# A nanobody against a Lacticaseibacillus bacteriocin immunity protein

The surface covered by the nanobody lay on a bacteriocin immunity protein from Lacticaseibacillus. It was mostly helical, with a patch of phenylalanines on one stretch and a mix of polar and small nonpolar side chains on another. Every structure and every statement about binding here came from computation, not from measurement.

Target sequence: MAVDEKQALIAKMLKLQHLFEPQTDEISQEVVVKIKQVVDRLAKKRIQGANIEPEVHPVSIFIRDRMLDHHYQITAEQRDALFDMEEAAQEIAKKFFISFPGISGPL

Starting nanobody: QVQLVESGGGLVQAGGSLRLSCAASGSTSSINVMGWYRQAPGKERELVAAIILASGLTYYADSVKGRFTISRDNAKNTVYLQMNSLKPEDTAVYYCAARLRDTDAVYWGQGTQVTVSS

Modelled complex:
């Protein structure tokens, strides 16, 4: 059976969370907190379709801004998991764009 | 309760550029996606580009990737379509569309003609 795309995204987010959990510095712990909060929100039934990627996006921005501005370094495993999460969220959103309404013309 | 007003269409030579604008007014706070469709004579309407307003995530049809750029100005409730390296195949009426978050309702603009001559 096909895996629910939202559940597959949550699994990728939990993998990313687990890769940061052993790191005790303040930035890594905030990454863990942000991921936990988003996973909880994604479990809500009302978060679907085009609303999913905007919930995930702030996690990506937090990590990437710290890499740029604070010399925050992440492992290759963390980077790959970050990309996997971002790609999964974007693919859900892109499928929603493709099914964007089927009205054949103006009015 | 959303009105969309397009502008920026016109006649341009192949290889040229145009920038389309779509200004939204009315109950705009519930819009979550805005985008551009086009329809050429004798063809089905196709999605060209779209943007999620909250995140800025964009989508492009394969036929326009690398040539067209959708962008937003959330303060003005406006989205833009920068069209570069235009080809005769891009000739169509371009329609702005806005999708509402809670109702999945879609509002359409009146359309603006883009004509690319050889």
């Amino acid at each position: 059976m096909a895996v629910d795309e939202k559940q597959a995204l949550i699994a990728k987010m939990l993998k990313l969370q687990h890769l940061f959990e052993p790191q005790t510095d303040e930035i890594s712990q905030e990454v863990v907190v942000k991921i936990k909060q988003v996973v909880d929100r994604l479990a809500k039934k009302r978060i679907q379709g085009a609303n999913i990627e905007p919930e995930v996006h702030p996690v990506s921005i937090f990590i990437r801004d710290r890499m740029l501005d604070h010399h925050y370094q992440i492992t290759a495993e963390q980077r790959d998991a970050l990309f996997d999460m971002e790609e999964a969220a974007q693919e859900i959103a892109k499928k929603f764009f493709i099914s964007f309404p089927g009205i054949s013309g103006p009015l | 309760q959303v009105q969309l007003v397009e502008s920026g269409g016109g006649l341009v030579q192949a290889g040229g550029s145009l920038r389309l604008s779509c200004a939204a007014s009315g109950s705009t706070s519930s819009i979550n996606v805005m985008g551009w469709y086009r329809q050429a004579p004798g063809k089905e309407r196709e999605l060209v580009a779209a943007i999620i307003l909250a995140s800025g995530l964009t989508y492009y049809a394969d036929s326009v990737k690398g040539r067209f750029t959708i962008s937003r100005d959330n303060a003005k409730n406006t989205v833009y379509l920068q069209m570069n390296s235009l080809k005769p195949e891009d000739t169509a009426v371009y329609y702005c569309a806005a999708r509402l978050r809670d109702t999945d309702a879609v509002y359409w603009g009146q359309g603006t003609q883009v004509t690319v001559s050889s």

Residues were numbered sequentially along each chain, not by an antibody scheme. Each design carried one swap in the binder and was compared with the running best, initially the starting nanobody.

## 1. R to L at position 99

With R to L at position 99 in CDR3, predicted binding was improved. The arginine had rested against target F96 and F100. Leucine kept F96, let go of F100 and reached target A50 and N51, probably because a compact, uncharged side chain fitted better between these stretches. Elsewhere, binder Y37 gained a hydrogen bond to the backbone of target F97, and binder N32 and I52 added packing, while A54 and Y59 lost some. This design became the running best.

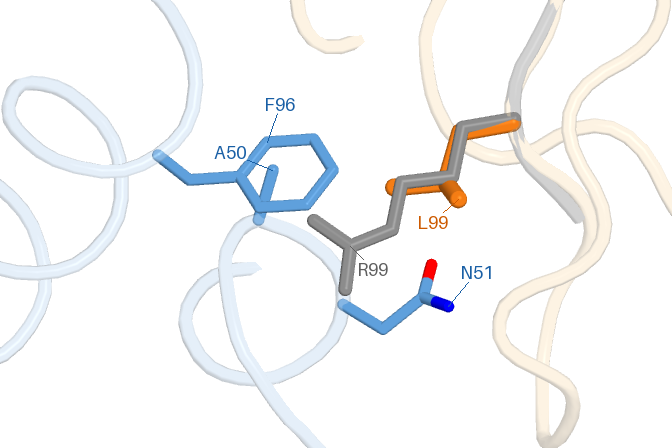
R to L at position 99 near target A50, N51 and F96, with the old binder laid onto the new pose, the old side chain gray, the new one orange and target residues blue. The close-ups each come from a single predicted structure, whose polar contacts are dashed; the text follows the consensus of the predictions, so the two can differ.

## 2. N to D at position 32

Swapping N to D at position 32 in CDR1 sent computed binding sharply down. The asparagine had hydrogen-bonded to target N51 and touched P54, whereas the aspartate design could not be placed reliably. Aspartate is similar in size but charged and cannot donate a side-chain hydrogen bond, so either difference may have mattered. N32 stayed.

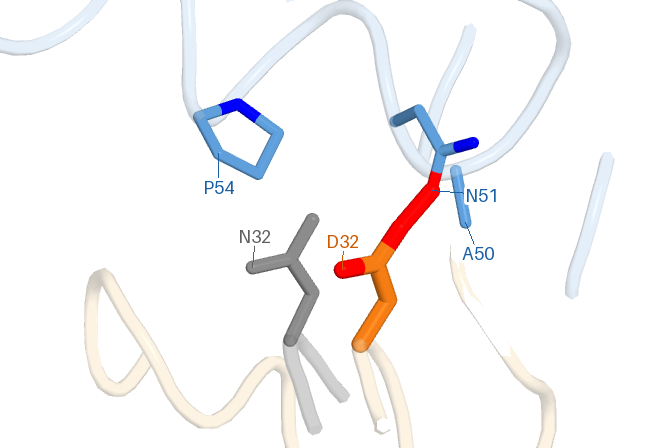
N to D at position 32, with target A50, N51 and P54.

## 3. Y to I at position 59

The design with Y to I at position 59 in CDR2 came out behind in the prediction. Isoleucine touched the same target residues as tyrosine, A93, K94 and F97, so local contacts did not explain the result. Farther off, binder L99 left target A50 and N51, and binder L100 lost its backbone hydrogen bond to N51, although binder N32 gained one to the backbone of target A50. Tyrosine was retained.

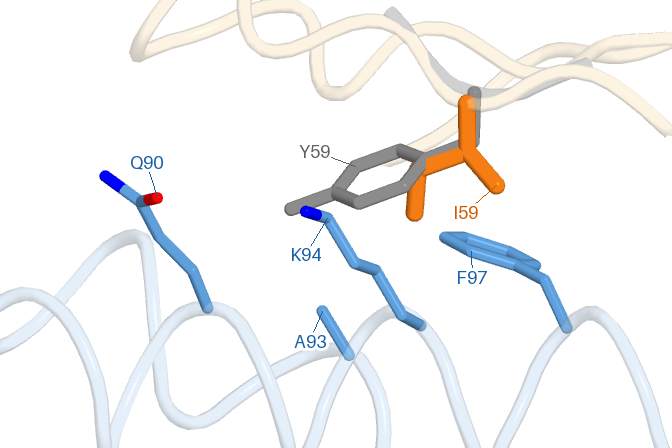
Y to I at position 59, with target Q90, A93, K94 and F97.

## 4. L to F at position 57

The predicted effect of L to F at position 57 in CDR2 was positive. Leucine had lain against target E53 and Q90, and phenylalanine lay against Q90 and K94. A flat ring plausibly made a good partner for the hydrocarbon portions of those long polar side chains. Nearby, binder Y59 traded target A93 for I98. The running best now carried L99 and F57.

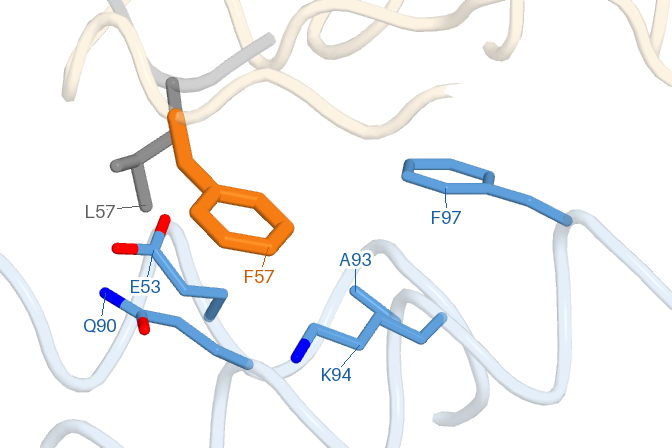
L to F at position 57, with target E53, Q90, A93, K94 and F97.

## 5. R to T at position 101

After R to T at position 101 in CDR3, predicted binding was reduced. Both residues hydrogen-bonded to target N51 through their backbone, so that bond did not account for the change. Binder L99 lost target A50 and N51, and binder N32 exchanged its packing on target P54 for a hydrogen bond to the backbone of A50. The arginine may have helped indirectly, through loop shape or charge, and it was kept.

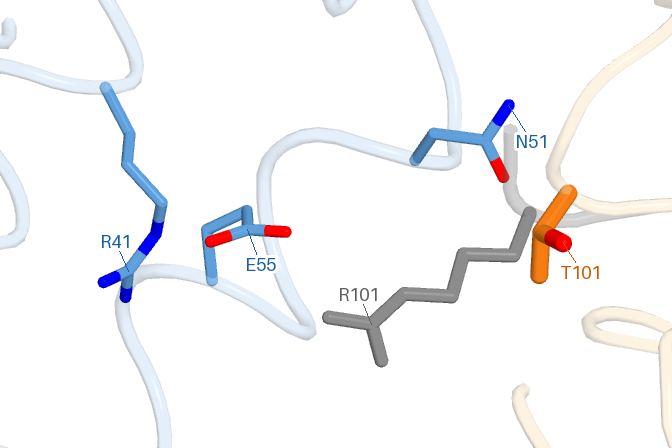
R to T at position 101, with target R41, N51 and E55.

## 6. N to F at position 32

With N to F at position 32, the nanobody was predicted to bind worse. The ring covered target A50 and N51, but the hydrogen bond to N51 and the contact with P54 disappeared. Binder L99 moved from target A50 and N51 to F100, and binder Y37 lost its bond to the F97 backbone. Gains, including a salt bridge from binder D102 to target R46, did not compensate. Taken with the aspartate result, this suggested a preference for a small, neutral hydrogen-bonding group, and N32 remained.

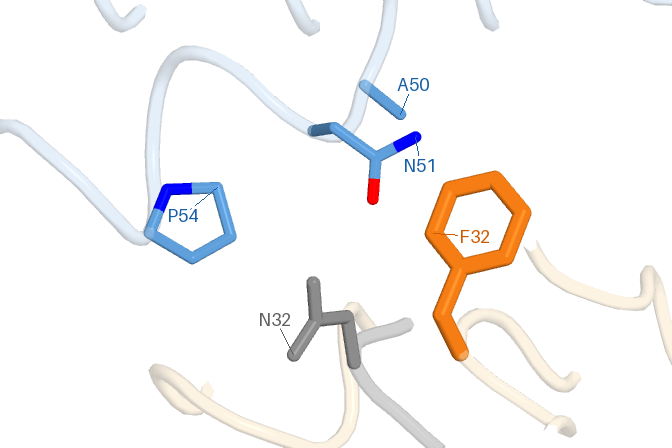
N to F at position 32, with target A50, N51 and P54.

## 7. Y to I at position 59, alongside F57

Y to I at position 59, now on the background containing F57, came out far behind in the prediction. Tyrosine had spanned target K94, F97 and I98, and the shorter isoleucine missed I98. Binder L99 again left target A50 and N51, and binder W108 lost target F100. Both isoleucine designs hinted that the broad ring helped to seat the whole nanobody, with the missing I98 contact perhaps adding to the cost here. Y59 stayed.

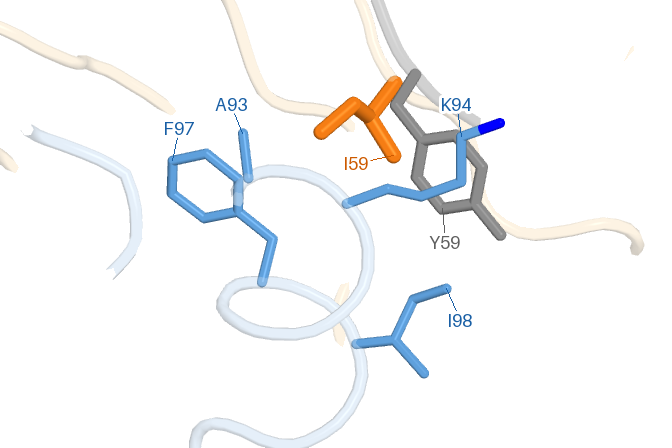
Y to I at position 59, with target A93, K94, F97 and I98.

## 8. A to G at position 50

Computed binding went down with A to G at position 50 in CDR2. The binder's alanine had pressed its methyl group against target F97, which glycine only grazed. Binder N32 and L99 also lost packing around target A50, N51 and P54, while binder F57 and A97 gained some elsewhere. Removing the methyl probably left a gap beside the ring and loosened the strand. The alanine was kept.

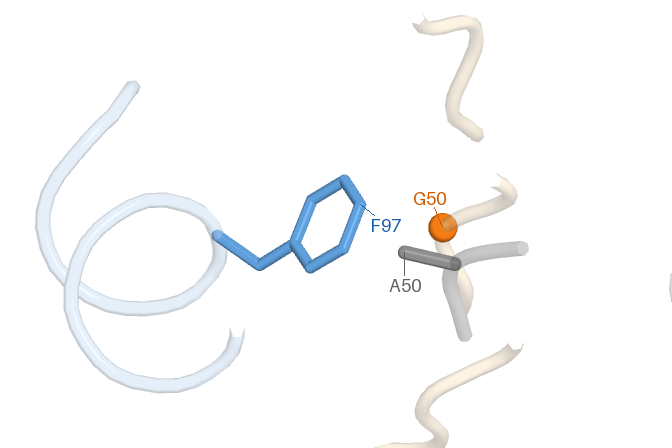
A to G at position 50, with target F97.

## 9. S to E at position 55

S to E at position 55 in CDR2 had a strongly negative predicted effect. Serine had hydrogen-bonded to target E53 and nestled against H57. No trustworthy arrangement emerged for glutamate, so any explanation was tentative, but it would have brought both extra bulk and a like charge close to E53. The running best was unchanged.

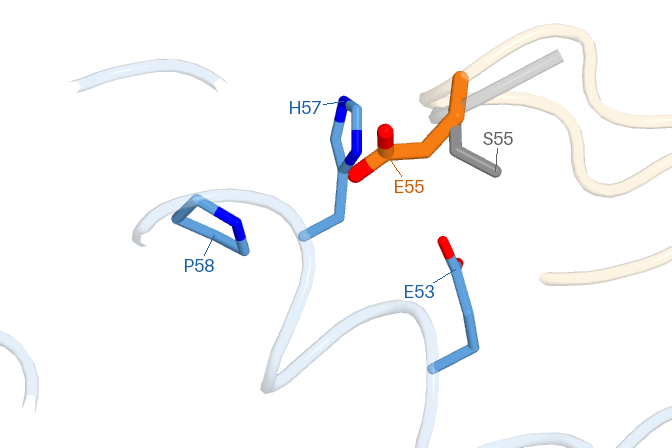
S to E at position 55, with the variant laid onto the earlier design's pose near target E53, H57 and P58.

## 10. I to P at position 52

The design with I to P at position 52 in CDR2 was predicted to bind much worse. Isoleucine had bridged target E53, P54 and F97, whereas proline scarcely reached P54, and the nanobody shifted on the target. Binder S55 lost E53 and H57, and binder N32 lost P54, although binder F57 picked up contacts with E53. Proline likely both underfilled the space and distorted the loop. I52 stayed.

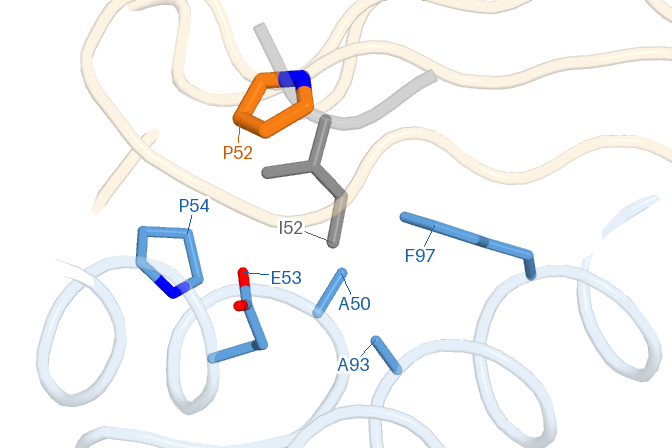
I to P at position 52, with target A50, E53, P54, A93 and F97.

## 11. S to M at position 55

Predicted binding was greatly reduced by S to M at position 55. In place of serine's contacts with target E53 and H57, there was again no dependable model of the complex. Methionine is uncharged, so repulsion could not explain both results at this position. Excess length and the missing hydroxyl were the likelier shared causes, and serine was retained.

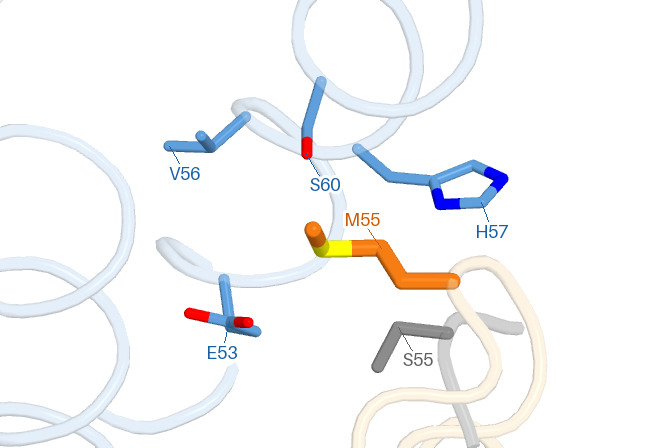
S to M at position 55, with target E53, V56, H57 and S60.

## 12. F to H at position 57

F to H at position 57 left predicted binding essentially unchanged. Histidine gave up the packing on target Q90 and K94 but formed a hydrogen bond to E53, while binder Y59 moved from target I98 back to A93. The polar contact seemed roughly to offset the lost packing. F57 remained in the running best.

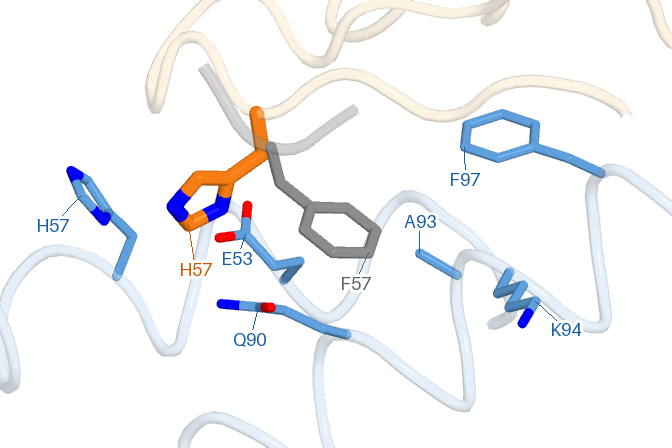
F to H at position 57, with target E53, H57, Q90, A93, K94 and F97.

## 13. I to L at position 52

Computed binding fell steeply with I to L at position 52. Leucine held on to target E53 but lost P54 and F97. The two side chains are isomers, with isoleucine branching closer to the backbone, which suggested that this site depended on exact shape as well as hydrophobicity. Isoleucine was kept.

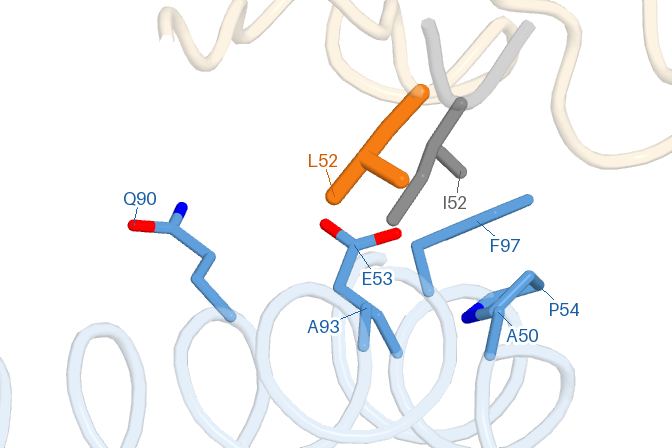
I to L at position 52, with target A50, E53, P54, Q90, A93 and F97.

## 14. F to I at position 57

The swap of F to I at position 57 came out behind in the prediction. Isoleucine touched target Q90 but not K94. Binder Y59 gained a hydrogen bond to the Q90 backbone and traded target I98 for A93. Like the original leucine, isoleucine neither reached K94 nor hydrogen-bonded to E53, which may explain why the two rings fared better. F57 stayed.

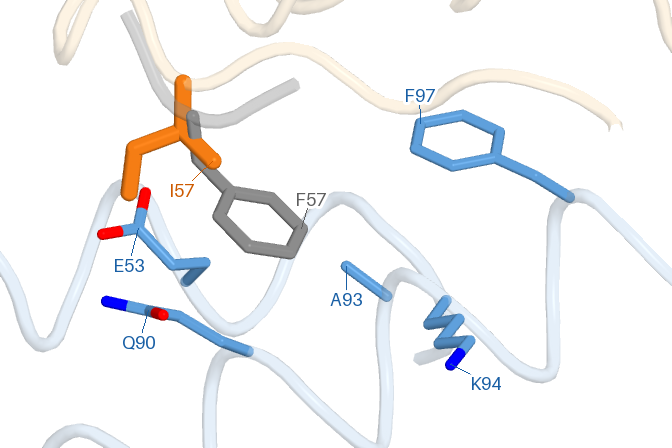
F to I at position 57, with target E53, Q90, A93, K94 and F97.

## 15. A to V at position 54

With A to V at position 54 in CDR2, computed binding went up. Alanine had only brushed target H57, while valine settled against target P54, and no other contacts changed. Its extra methyl groups probably filled spare room beside the nonpolar proline ring. V54 joined L99 and F57 in the running best.

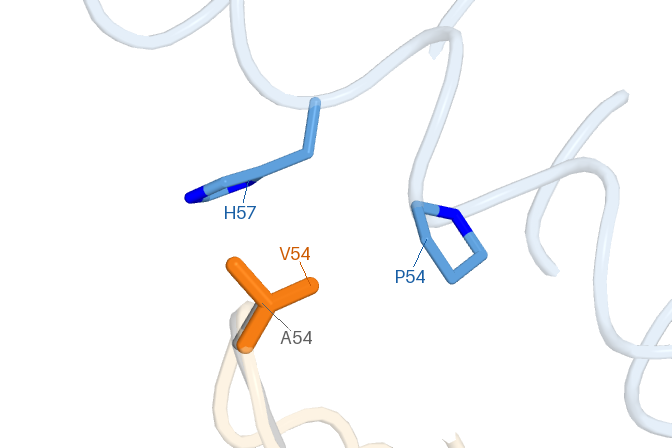
A to V at position 54, with target P54 and H57.

## 16. I to R at position 52

The predicted effect of I to R at position 52 was severely negative. Isoleucine had fitted among target E53, P54 and F97, but the arginine design yielded no convincing placement. Despite the nearby acid, a long charged side chain presumably could not fit a space that even leucine had suited poorly. The swap was not carried forward.

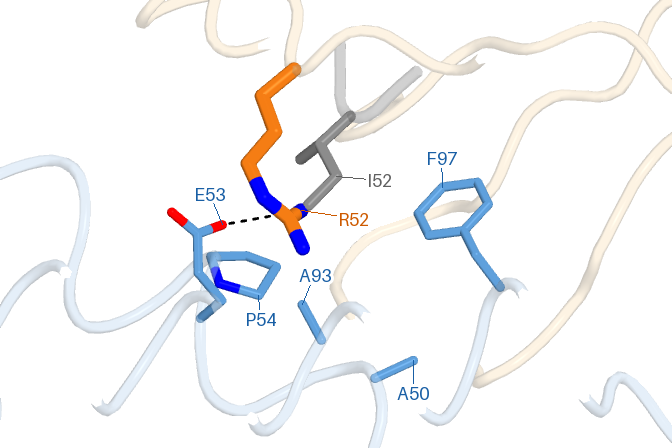
I to R at position 52, with target A50, E53, P54, A93 and F97.

## The resulting nanobody

The best design overall was design 15, which combined R to L at position 99, L to F at position 57 and A to V at position 54. It was predicted to bind far better than the starting nanobody, and its interface was modelled with confidence.

Final sequence: QVQLVESGGGLVQAGGSLRLSCAASGSTSSINVMGWYRQAPGKERELVAAIILVSGFTYYADSVKGRFTISRDNAKNTVYLQMNSLKPEDTAVYYCAALLRDTDAVYWGQGTQVTVSS

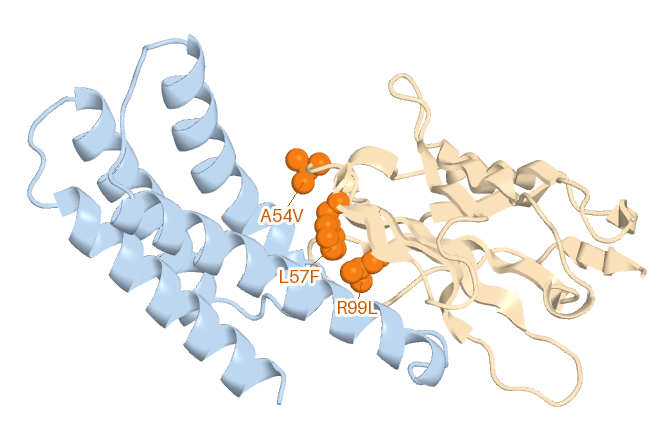
The whole final complex, with the target pale blue, the binder pale orange and the side chains that differ from the start as orange spheres.

## What the predictions favored

The predictions favored close nonpolar packing around target F97, supplied by binder V33, L47, A50, I52 and Y59. Isoleucine suited position 52, alanine did better than glycine at 50, and tyrosine did better than isoleucine at 59. Binder Y37, V106 and W108 covered target F100, and binder D104 paired with target R46, though none of these was varied.

Around that core, the models preferred leucine at binder position 99 against target A50, N51 and F96, and valine at 54 against target P54. Position 57 did best with a ring, either phenylalanine on target Q90 and K94 or histidine bonded to E53. Small, neutral polar residues were favored at 32 and 55, where asparagine bonded to target N51 and serine to target E53. Arginine did better than threonine at 101, for reasons that remained unclear.

The predictions argued most strongly against reshaping binder position 52, lengthening position 55, placing an acid at 32 or replacing the ring at 59 with isoleucine. Several designs that fell behind also pulled binder L99 away from target A50 and N51, making that contact worth checking even after a distant swap.